The target is a DUF1878 domain-containing protein from Bacillus, possibly just one domain of it, and the binder is a nanobody.

Target sequence: MENMELEDRLALIEFRQQLLFENTEFSRFLFETKVTKEQLDRIFDLMDALSEEIREEKLITHSSYEQQIYEIVPAKRGNYHFAESISRILHEGRRWPEVFEHVYGSMEKFKSYLNKK

Starting nanobody: EVQLVESGGGLVQPGGSLRLSCTASGMLPGIISMGWYRQAPGNQRELAATISRSGTTNYADSVKGRFTISRDKNTVYLQMNSLKPEDTAVYYCHLEKFRLFEGDIEYWGQGTQVTVSS

The two are predicted to dock like this:
């Protein structure tokens, strides 16, 4: 059984306290979903990588994006709302806005068009 | 931590051209924008050009049409054409990066001298 070192436990507590103090939509989302600092760092690395793939005109499907999020946060596997919320909330804050637009924008436009019945 | 390495400055005659480059390294995730500020002797540092992660550019009025900023991965370039004596300044690479807490953070290069004189 693995135990965290005292320093790691203090860092986690400090991170969660900072999330509560910051009190933004994104910081509350991270707190409520129990994303760790390490997972968040990996999510940001992913967003950078996706941004560069989009600039290189590579296609990124929502399922591919979602699977990569689940690999970072396995407790959320299958929870597409979790993956969608990450990109959406970052988009609203003008951080990596191209990711949400690329991955979900086409789907939502298509759904919106069809739902005009 | 982010480090910025600049190159491309120098002495040029009026009407000439120079191309500045700046490469970022280190903890790079979350870059919002990169660009160039300049400072002539006795003046405050002022914007010359920036480019956002999404590719949106912003230019000072004094350089529009003459300077072009571009980005290739973590390297930003400033193509400076039709240079004038008033463009003489130290040009500083600038990088703004998203930070979850305590506001976004800025990094500055060491500066490279551009001198336009006959």
């Amino acid at each position: 059984m693995e135990n965290m070192e005292l320093e790691d436990r203090l860092a986690l507590i400090e991170f969660r306290q900072q999330l509560l103090f910051e009190n933004t939509e994104f910081s509350r989302f991270l707190f409520e979903t129990k994303v760790t600092k390490e997972q968040l760092d990996r999510i940001f690395d992913l967003m950078d990588a996706l941004s560069e793939e989009i600039r290189e005109e590579k296609l990124i499907t929502h399922s591919s994006y979602e699977q990569q999020i689940y690999e970072i946060v396995p407790a959320k596997r299958g929870n597409y709302h979790f993956a969608e919320s990450i990109s959406r909330i970052l988009h609203e804050g003008r951080r990596w806005p191209e990711v949400f637009e690329h991955v979900y924008g086409s789907m939502e436009k298509f759904k919106s068009y069809l739902n005009k019945k | 931590e982010v480090q910025l390495v600049e190159s491309g400055g120098g002495l040029v005659q009026p009407g000439g051209s120079l191309r500045l480059s700046c490469t970022a390294s280190g903890m790079l995730p979350g870059i919002i924008s990169m660009g160039w500020y300049r400072q002539a002797p006795g003046n405050q540092r002022e914007l010359a050009a920036t480019i956002s992660r999404s590719g949106t550019t912003n230019y000072a009025d004094s350089v529009k049409g003459r300077f072009t900023i571009s980005r290739d991965k973590n390297t930003v370039y400033l193509q400076m054409n039709s240079l004038k004596p008033e463009d003489t300044a130290v040009y500083y690479c600038h990088l703004e990066k998203f930070r979850l807490f305590e506001g976004d953070i800025e990094y500055w290069g060491q500066g490279t001298q551009v001198t336009v004189s006959s």

The site is mostly helical, combining hydrophobic residues such as Phe15, Phe26 and Phe44, acidic ones such as Asp45, Asp48 and Glu98, and a loop of Arg94, Arg95 and Trp96. Numbering runs sequentially along each chain, with no antibody scheme, and every change is to the nanobody. Nothing here is measured: structures and outcomes are all computed.

## Trial 1: Three positions

What happens to binding in the S54H+G55P+L100K variant? Prediction: it likely goes down.

The model finds no reliable pose. In the starting design, CDR3's Leu100 rests against target Phe15, Phe26 and Leu30, while CDR2's Ser54 and Gly55 make little contact. Lysine may suit that oily patch poorly, but the three changes cannot be separated.

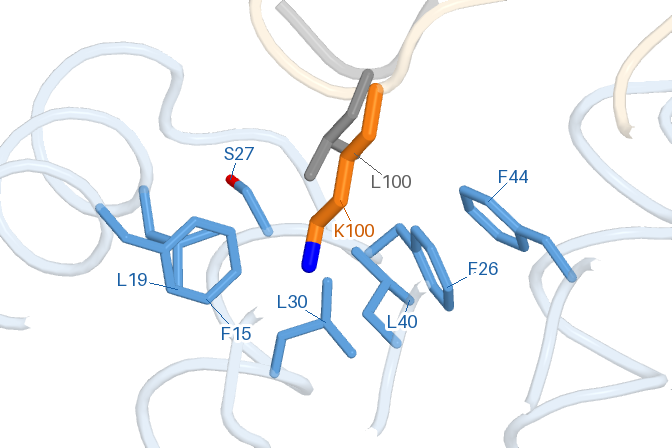
L100K overlaid on the earlier pose near target Phe15, Phe26 and Leu30, with the old side chain gray, the new one orange and target residues blue. Each close-up shows one of several predicted models, with close polar atoms joined by dashes; the text follows the consensus of the predictions, so the two can differ.

## Trial 2: Position 53

Is this binder improved by R53S? Prediction: it appears not; little changes.

CDR2's Arg53 forms a salt bridge with target Asp48. Serine instead hydrogen-bonds to target Glu98 and, through backbone, to Ser51 and Arg55. The nanobody's framework Arg71 loses its bonds to target Glu52 and Arg55, so gains and losses may cancel.

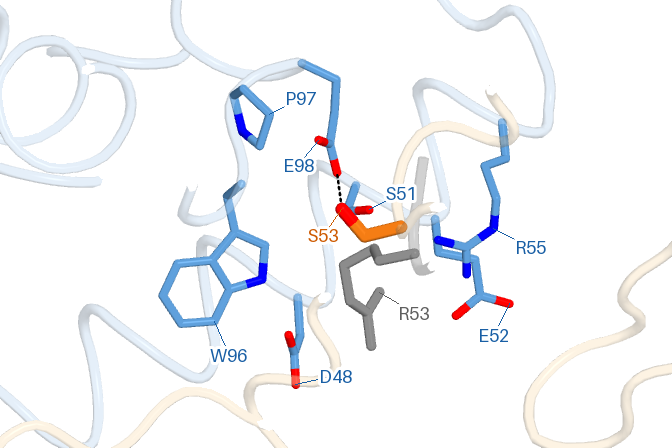
R53S with target Asp48, Ser51, Arg55 and Glu98.

## Trial 3: Position 55

What's the binding outcome of G55Q? Prediction: no meaningful shift.

The nanobody's Gly55 has no steady partner, and glutamine only grazes target Arg55, which framework Arg71 stops packing against. The starting design stays in place.

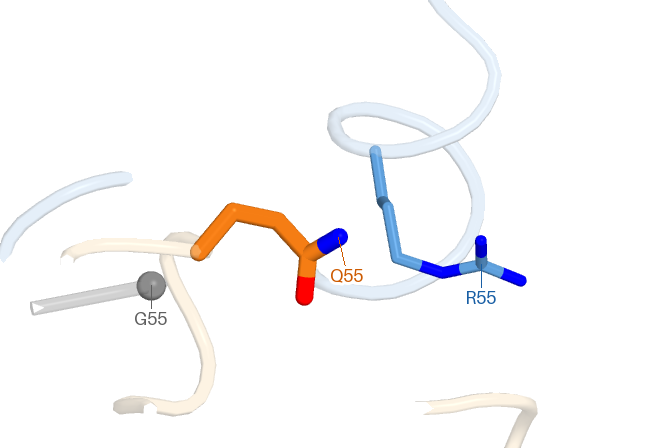
G55Q beside target Arg55.

## Trial 4: Position 32

What happens to binding in the I32A variant? Prediction: it likely drops.

CDR1's Ile32 only brushes target Arg95, yet alanine leaves no dependable pose. So light a contact doesn't explain the result; perhaps isoleucine supports the nanobody's own loops.

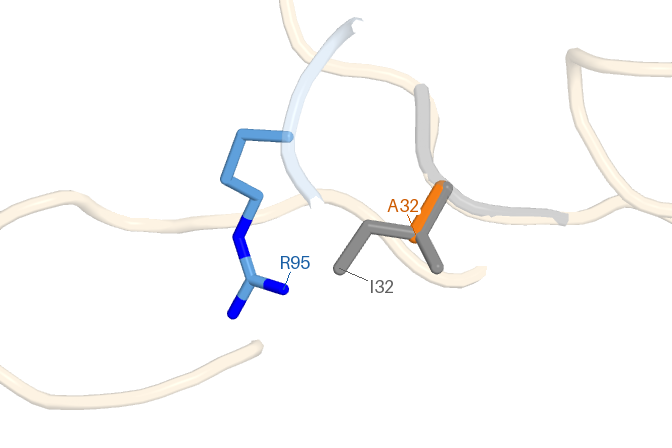
I32A overlaid on the earlier pose, near target Arg95.

## Trial 5: Position 30

Is this binder improved by G30R? Prediction: it appears so, by a wide margin.

CDR1's Gly30 hardly reaches the target. Arginine forms salt bridges with target Asp45 and Asp48, hydrogen-bonds to Asp41's backbone, and lies against Phe44 and Trp96. Its own backbone also bonds to Asp48. A long side chain with a positive tip seems well matched to aromatic rings bordered by acids. G30R is carried forward.

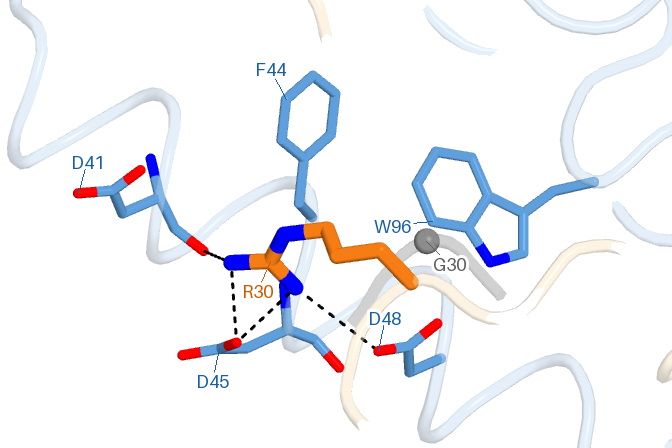
G30R among target Asp41, Phe44, Asp45, Asp48 and Trp96.

## Trial 6: Position 54

What's the binding outcome of S54G? Prediction: an improvement.

The nanobody's Ser54 presses against target Glu98. Glycine makes only faint contact, but its CDR2 neighbours Ser52 and Thr56 now hydrogen-bond to Glu98. Removing the side chain probably lets the loop settle around that acid. S54G joins the best design so far.

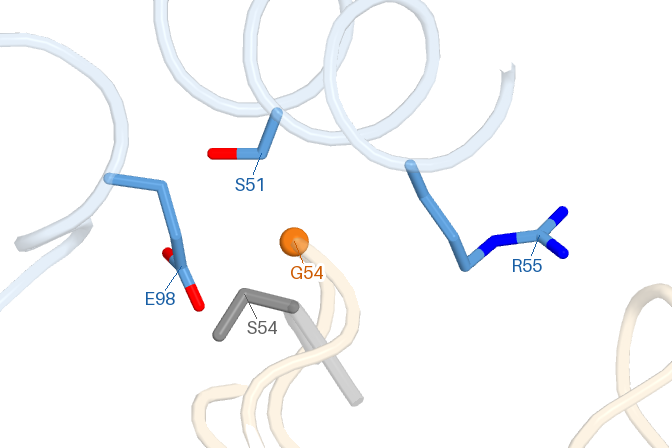
S54G with target Ser51, Arg55 and Glu98.

## Trial 7: Position 104

What happens to binding in the D104W variant? Prediction: it likely falls sharply.

CDR3's Asp104 forms a salt bridge with target Arg95. Tryptophan cannot make that charge pair, and no convincing pose emerges. In this design, the ring apparently offers nothing to compensate.

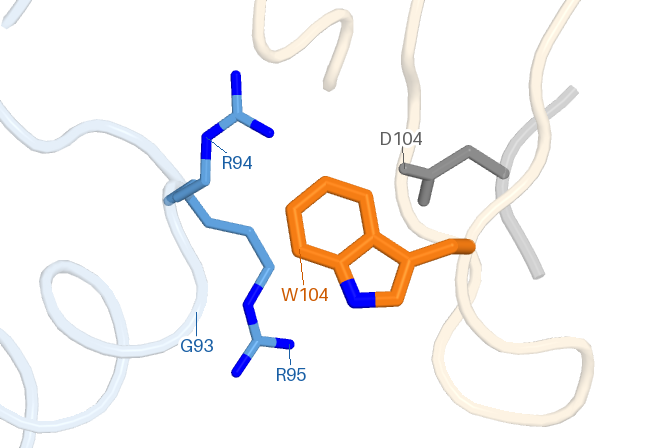
D104W near target Gly93, Arg94 and Arg95.

## Trial 8: Position 100

Is this binder improved by L100M? Prediction: it appears not; binding stays about level.

Methionine keeps leucine's contacts with target Phe26 and Leu30, trading Phe15 for Ser27, Leu40 and Phe44. In CDR2, Gly54 gains a backbone bond to target Glu98 while Ser52 and Thr56 each lose a hydrogen bond to it. Either oily side chain seems acceptable, and leucine stays.

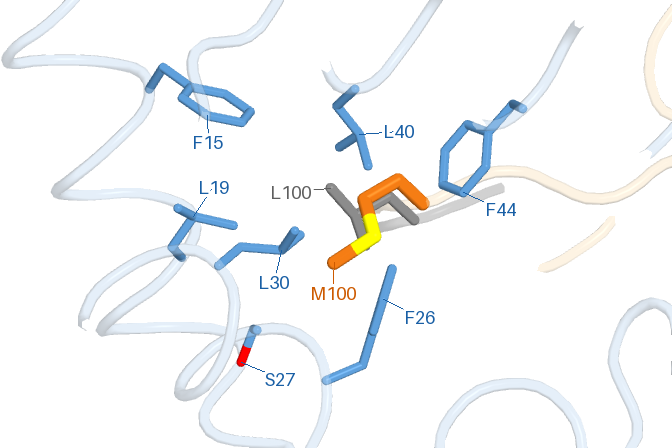
L100M among target Phe15, Phe26, Leu30, Leu40 and Phe44.

## Trial 9: All three loops

What's the binding outcome of P29K+R53I+F98W? Prediction: an improvement.

In CDR1, Pro29 only skims target Asp48, whereas lysine forms a salt bridge with Asp45. In CDR2, isoleucine gives up arginine's salt bridges to target Asp48 and Glu52 but still packs against Ser51 and Glu52. In CDR3, tryptophan keeps phenylalanine's contacts with target Phe44, Arg95 and Trp96, and its larger ring also reaches Phe26 and Leu90. The nanobody's Leu100 loses its close packing. No single change can take the credit, and all three are kept.

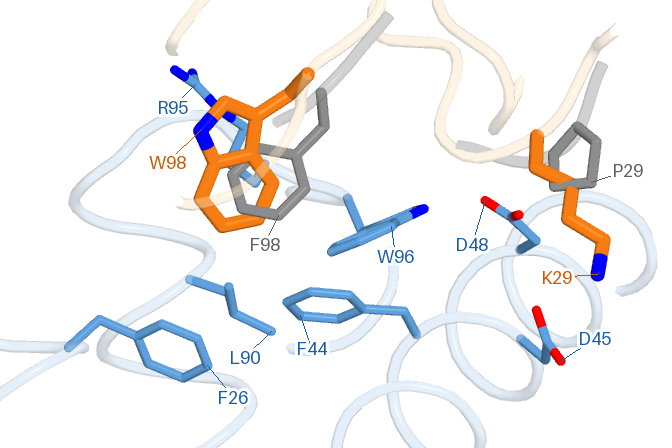
F98W and P29K with target Phe26, Phe44, Asp45, Leu90 and Trp96.

## Trial 10: Position 101

What happens to binding in the F101Y variant? Prediction: it likely goes down.

CDR3's Phe101 nestles against target Phe15, Gln18, Leu19 and Glu22. Tyrosine retains only Gln18, adding a hydrogen bond to it. The hydroxyl may pull the ring from its seat, a cost that Leu100's renewed packing on the target evidently doesn't cover.

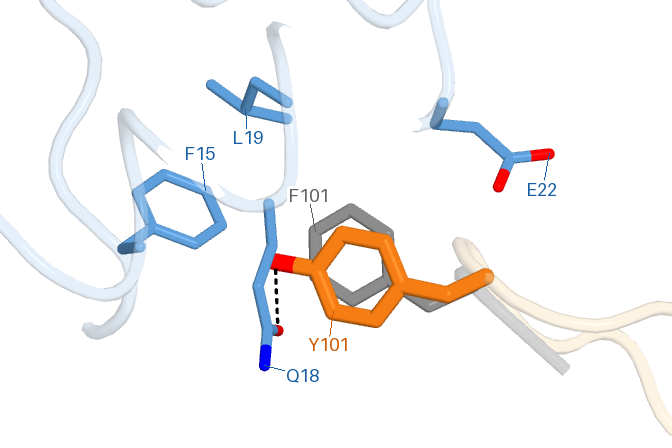
F101Y with target Phe15, Gln18, Leu19 and Glu22.

## Trial 11: Position 100

Is this binder, now carrying Trp98, improved by L100M? Prediction: it appears not; little changes.

Leucine now sits loosely on the hydrophobic patch, whereas methionine packs against target Phe26, Ser27, Leu30 and Phe44. Closer contact again brings no predicted benefit, so leucine remains.

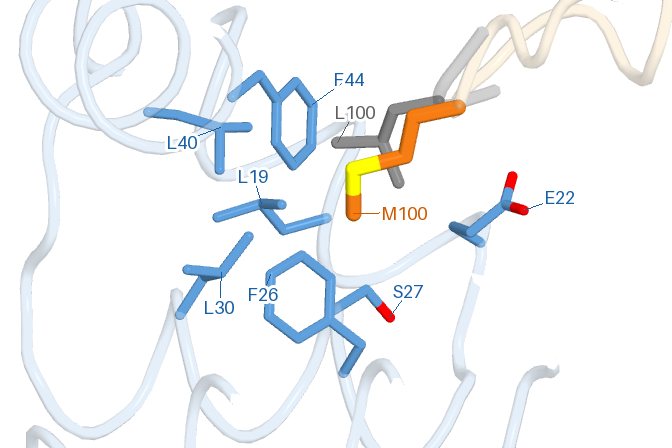
L100M beside target Phe26, Ser27, Leu30 and Phe44.

## Trial 12: CDR1 and CDR2

What's the binding outcome of I32V+G54F+T56G? Prediction: a large reduction.

Valine loosens isoleucine's contact with target Arg95. Phenylalanine, where glycine scarcely touched, leans on target Pro97 and Glu98. Removing Thr56 erases its hydrogen bonds to Glu98, and the nanobody's Ser52 loses its bond too. That disrupted network is a plausible cause, though no change is isolated.

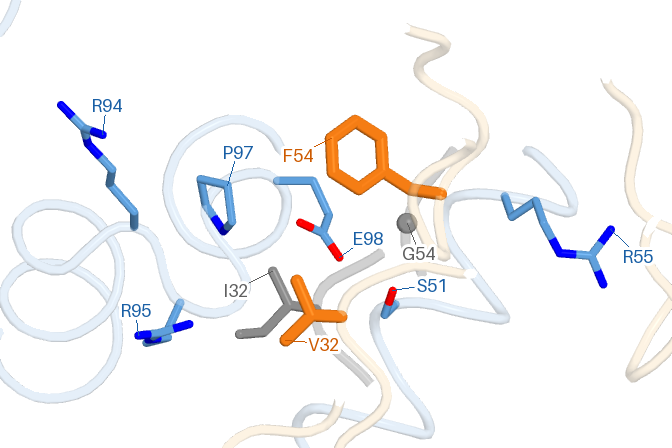
G54F and I32V with target Arg95, Pro97 and Glu98.

## Trial 13: Position 54

What happens to binding in the G54I variant? Prediction: it likely drops steeply.

Isoleucine packs against target Glu98, and the nanobody's Ser52 and Thr56 lose their hydrogen bonds to that acid. As with serine and phenylalanine, a side chain here seems to get in its neighbours' way.

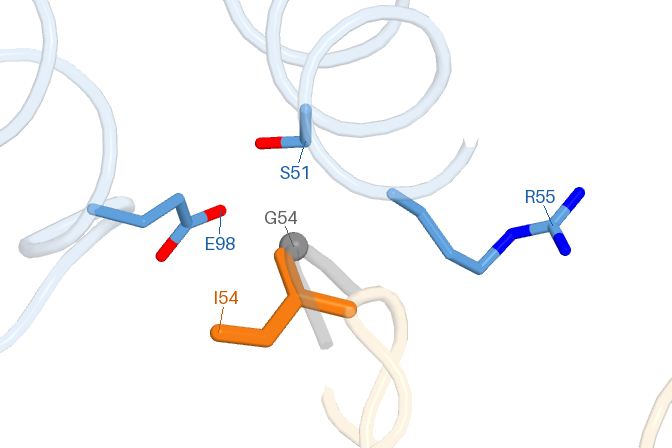
G54I with target Ser51, Arg55 and Glu98.

## Trial 14: Position 30

Is this binder improved by R30L? Prediction: it appears not; binding worsens greatly.

In the best design so far, Arg30 lies against target Phe44 and Trp96, with a backbone bond to Asp48. Leucine yields no reliable pose. Hydrophobicity alone seems insufficient, probably because leucine lacks arginine's reach and charge beside the target's acids.

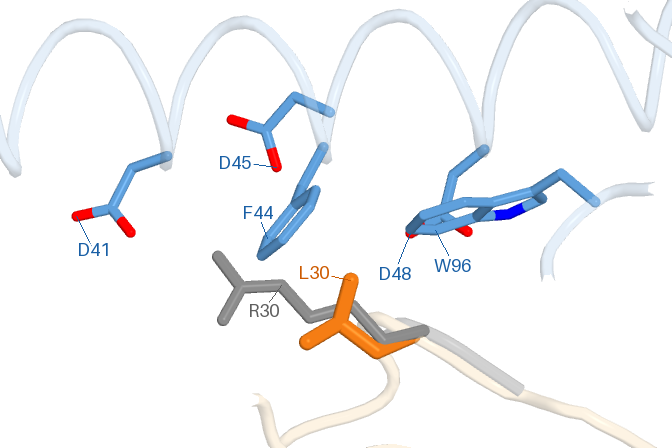
R30L among target Asp41, Phe44, Asp45, Asp48 and Trp96.

## Trial 15: Position 104

What's the binding outcome of D104W in the current design? Prediction: an improvement.

The salt bridge to target Arg95 goes, but tryptophan now packs against Arg94 and Arg95, and aromatic rings pair well with arginine. The nanobody's Ile32 also reaches target Trp96, while its Gly54 and Gly55 gain backbone bonds to Glu98.

This reverses trial 7, and the only difference in sequence is P29K+R53I+F98W. Those changes may steady the complex enough to spare the salt bridge. D104W is carried forward.

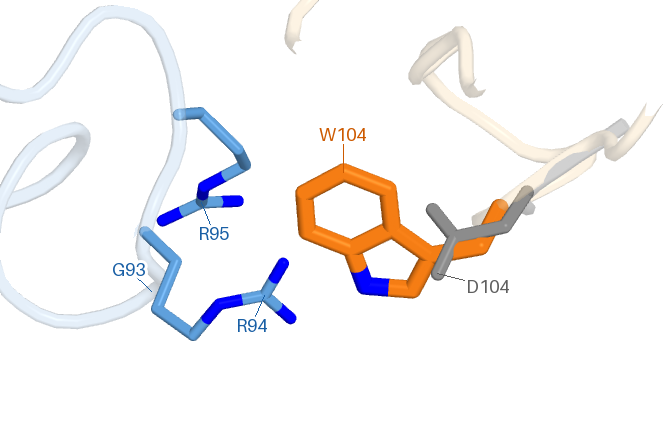
D104W beside target Gly93, Arg94 and Arg95.

## Trial 16: Three positions

What happens to binding in the R30I+I32L+G54D variant? Prediction: it likely goes down a long way.

No trustworthy pose remains. The nanobody gives up Arg30's salt bridges to target Asp45 and Asp48, reshapes the side chain resting on Arg95 and Trp96, and puts an acid where Gly54 bonded to Glu98. Any of these could contribute.

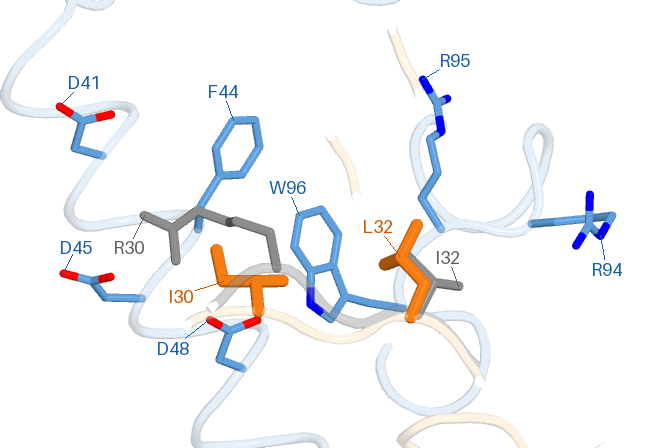
R30I and I32L overlaid on the earlier pose, near target Asp45, Asp48, Arg95 and Trp96.

## What this target wants

The best design overall is that of trial 15, P29K+G30R+R53I+S54G+F98W+D104W. It has a confidently modelled interface and is predicted to bind far better than the start.

Final nanobody: EVQLVESGGGLVQPGGSLRLSCTASGMLKRIISMGWYRQAPGNQRELAATISIGGTTNYADSVKGRFTISRDKNTVYLQMNSLKPEDTAVYYCHLEKWRLFEGWIEYWGQGTQVTVSS

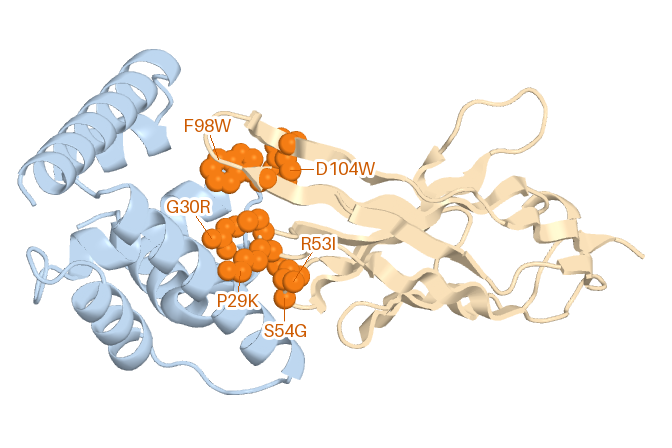
The final complex, with the target pale blue, the nanobody pale orange and side chains that differ from the start as orange spheres.

In CDR1, the predictions favor arginine at 30, spanning target Phe44 and Trp96 and the acids Asp45 and Asp48, with isoleucine kept at 32. In CDR2, they favor glycine at 54, leaving Ser52, Thr56 and the loop's backbone free to hydrogen-bond to target Glu98. Framework Arg71 adds a salt bridge to target Glu52.

In CDR3, they favor phenylalanine at 101 and accept leucine or methionine at 100. Lys29, Ile53 and Trp98 are supported as a group, and tryptophan at 104 helps only with that group present.

They argue against glycine or leucine at nanobody position 30, alanine at 32, bulk at 54 and tyrosine at 101.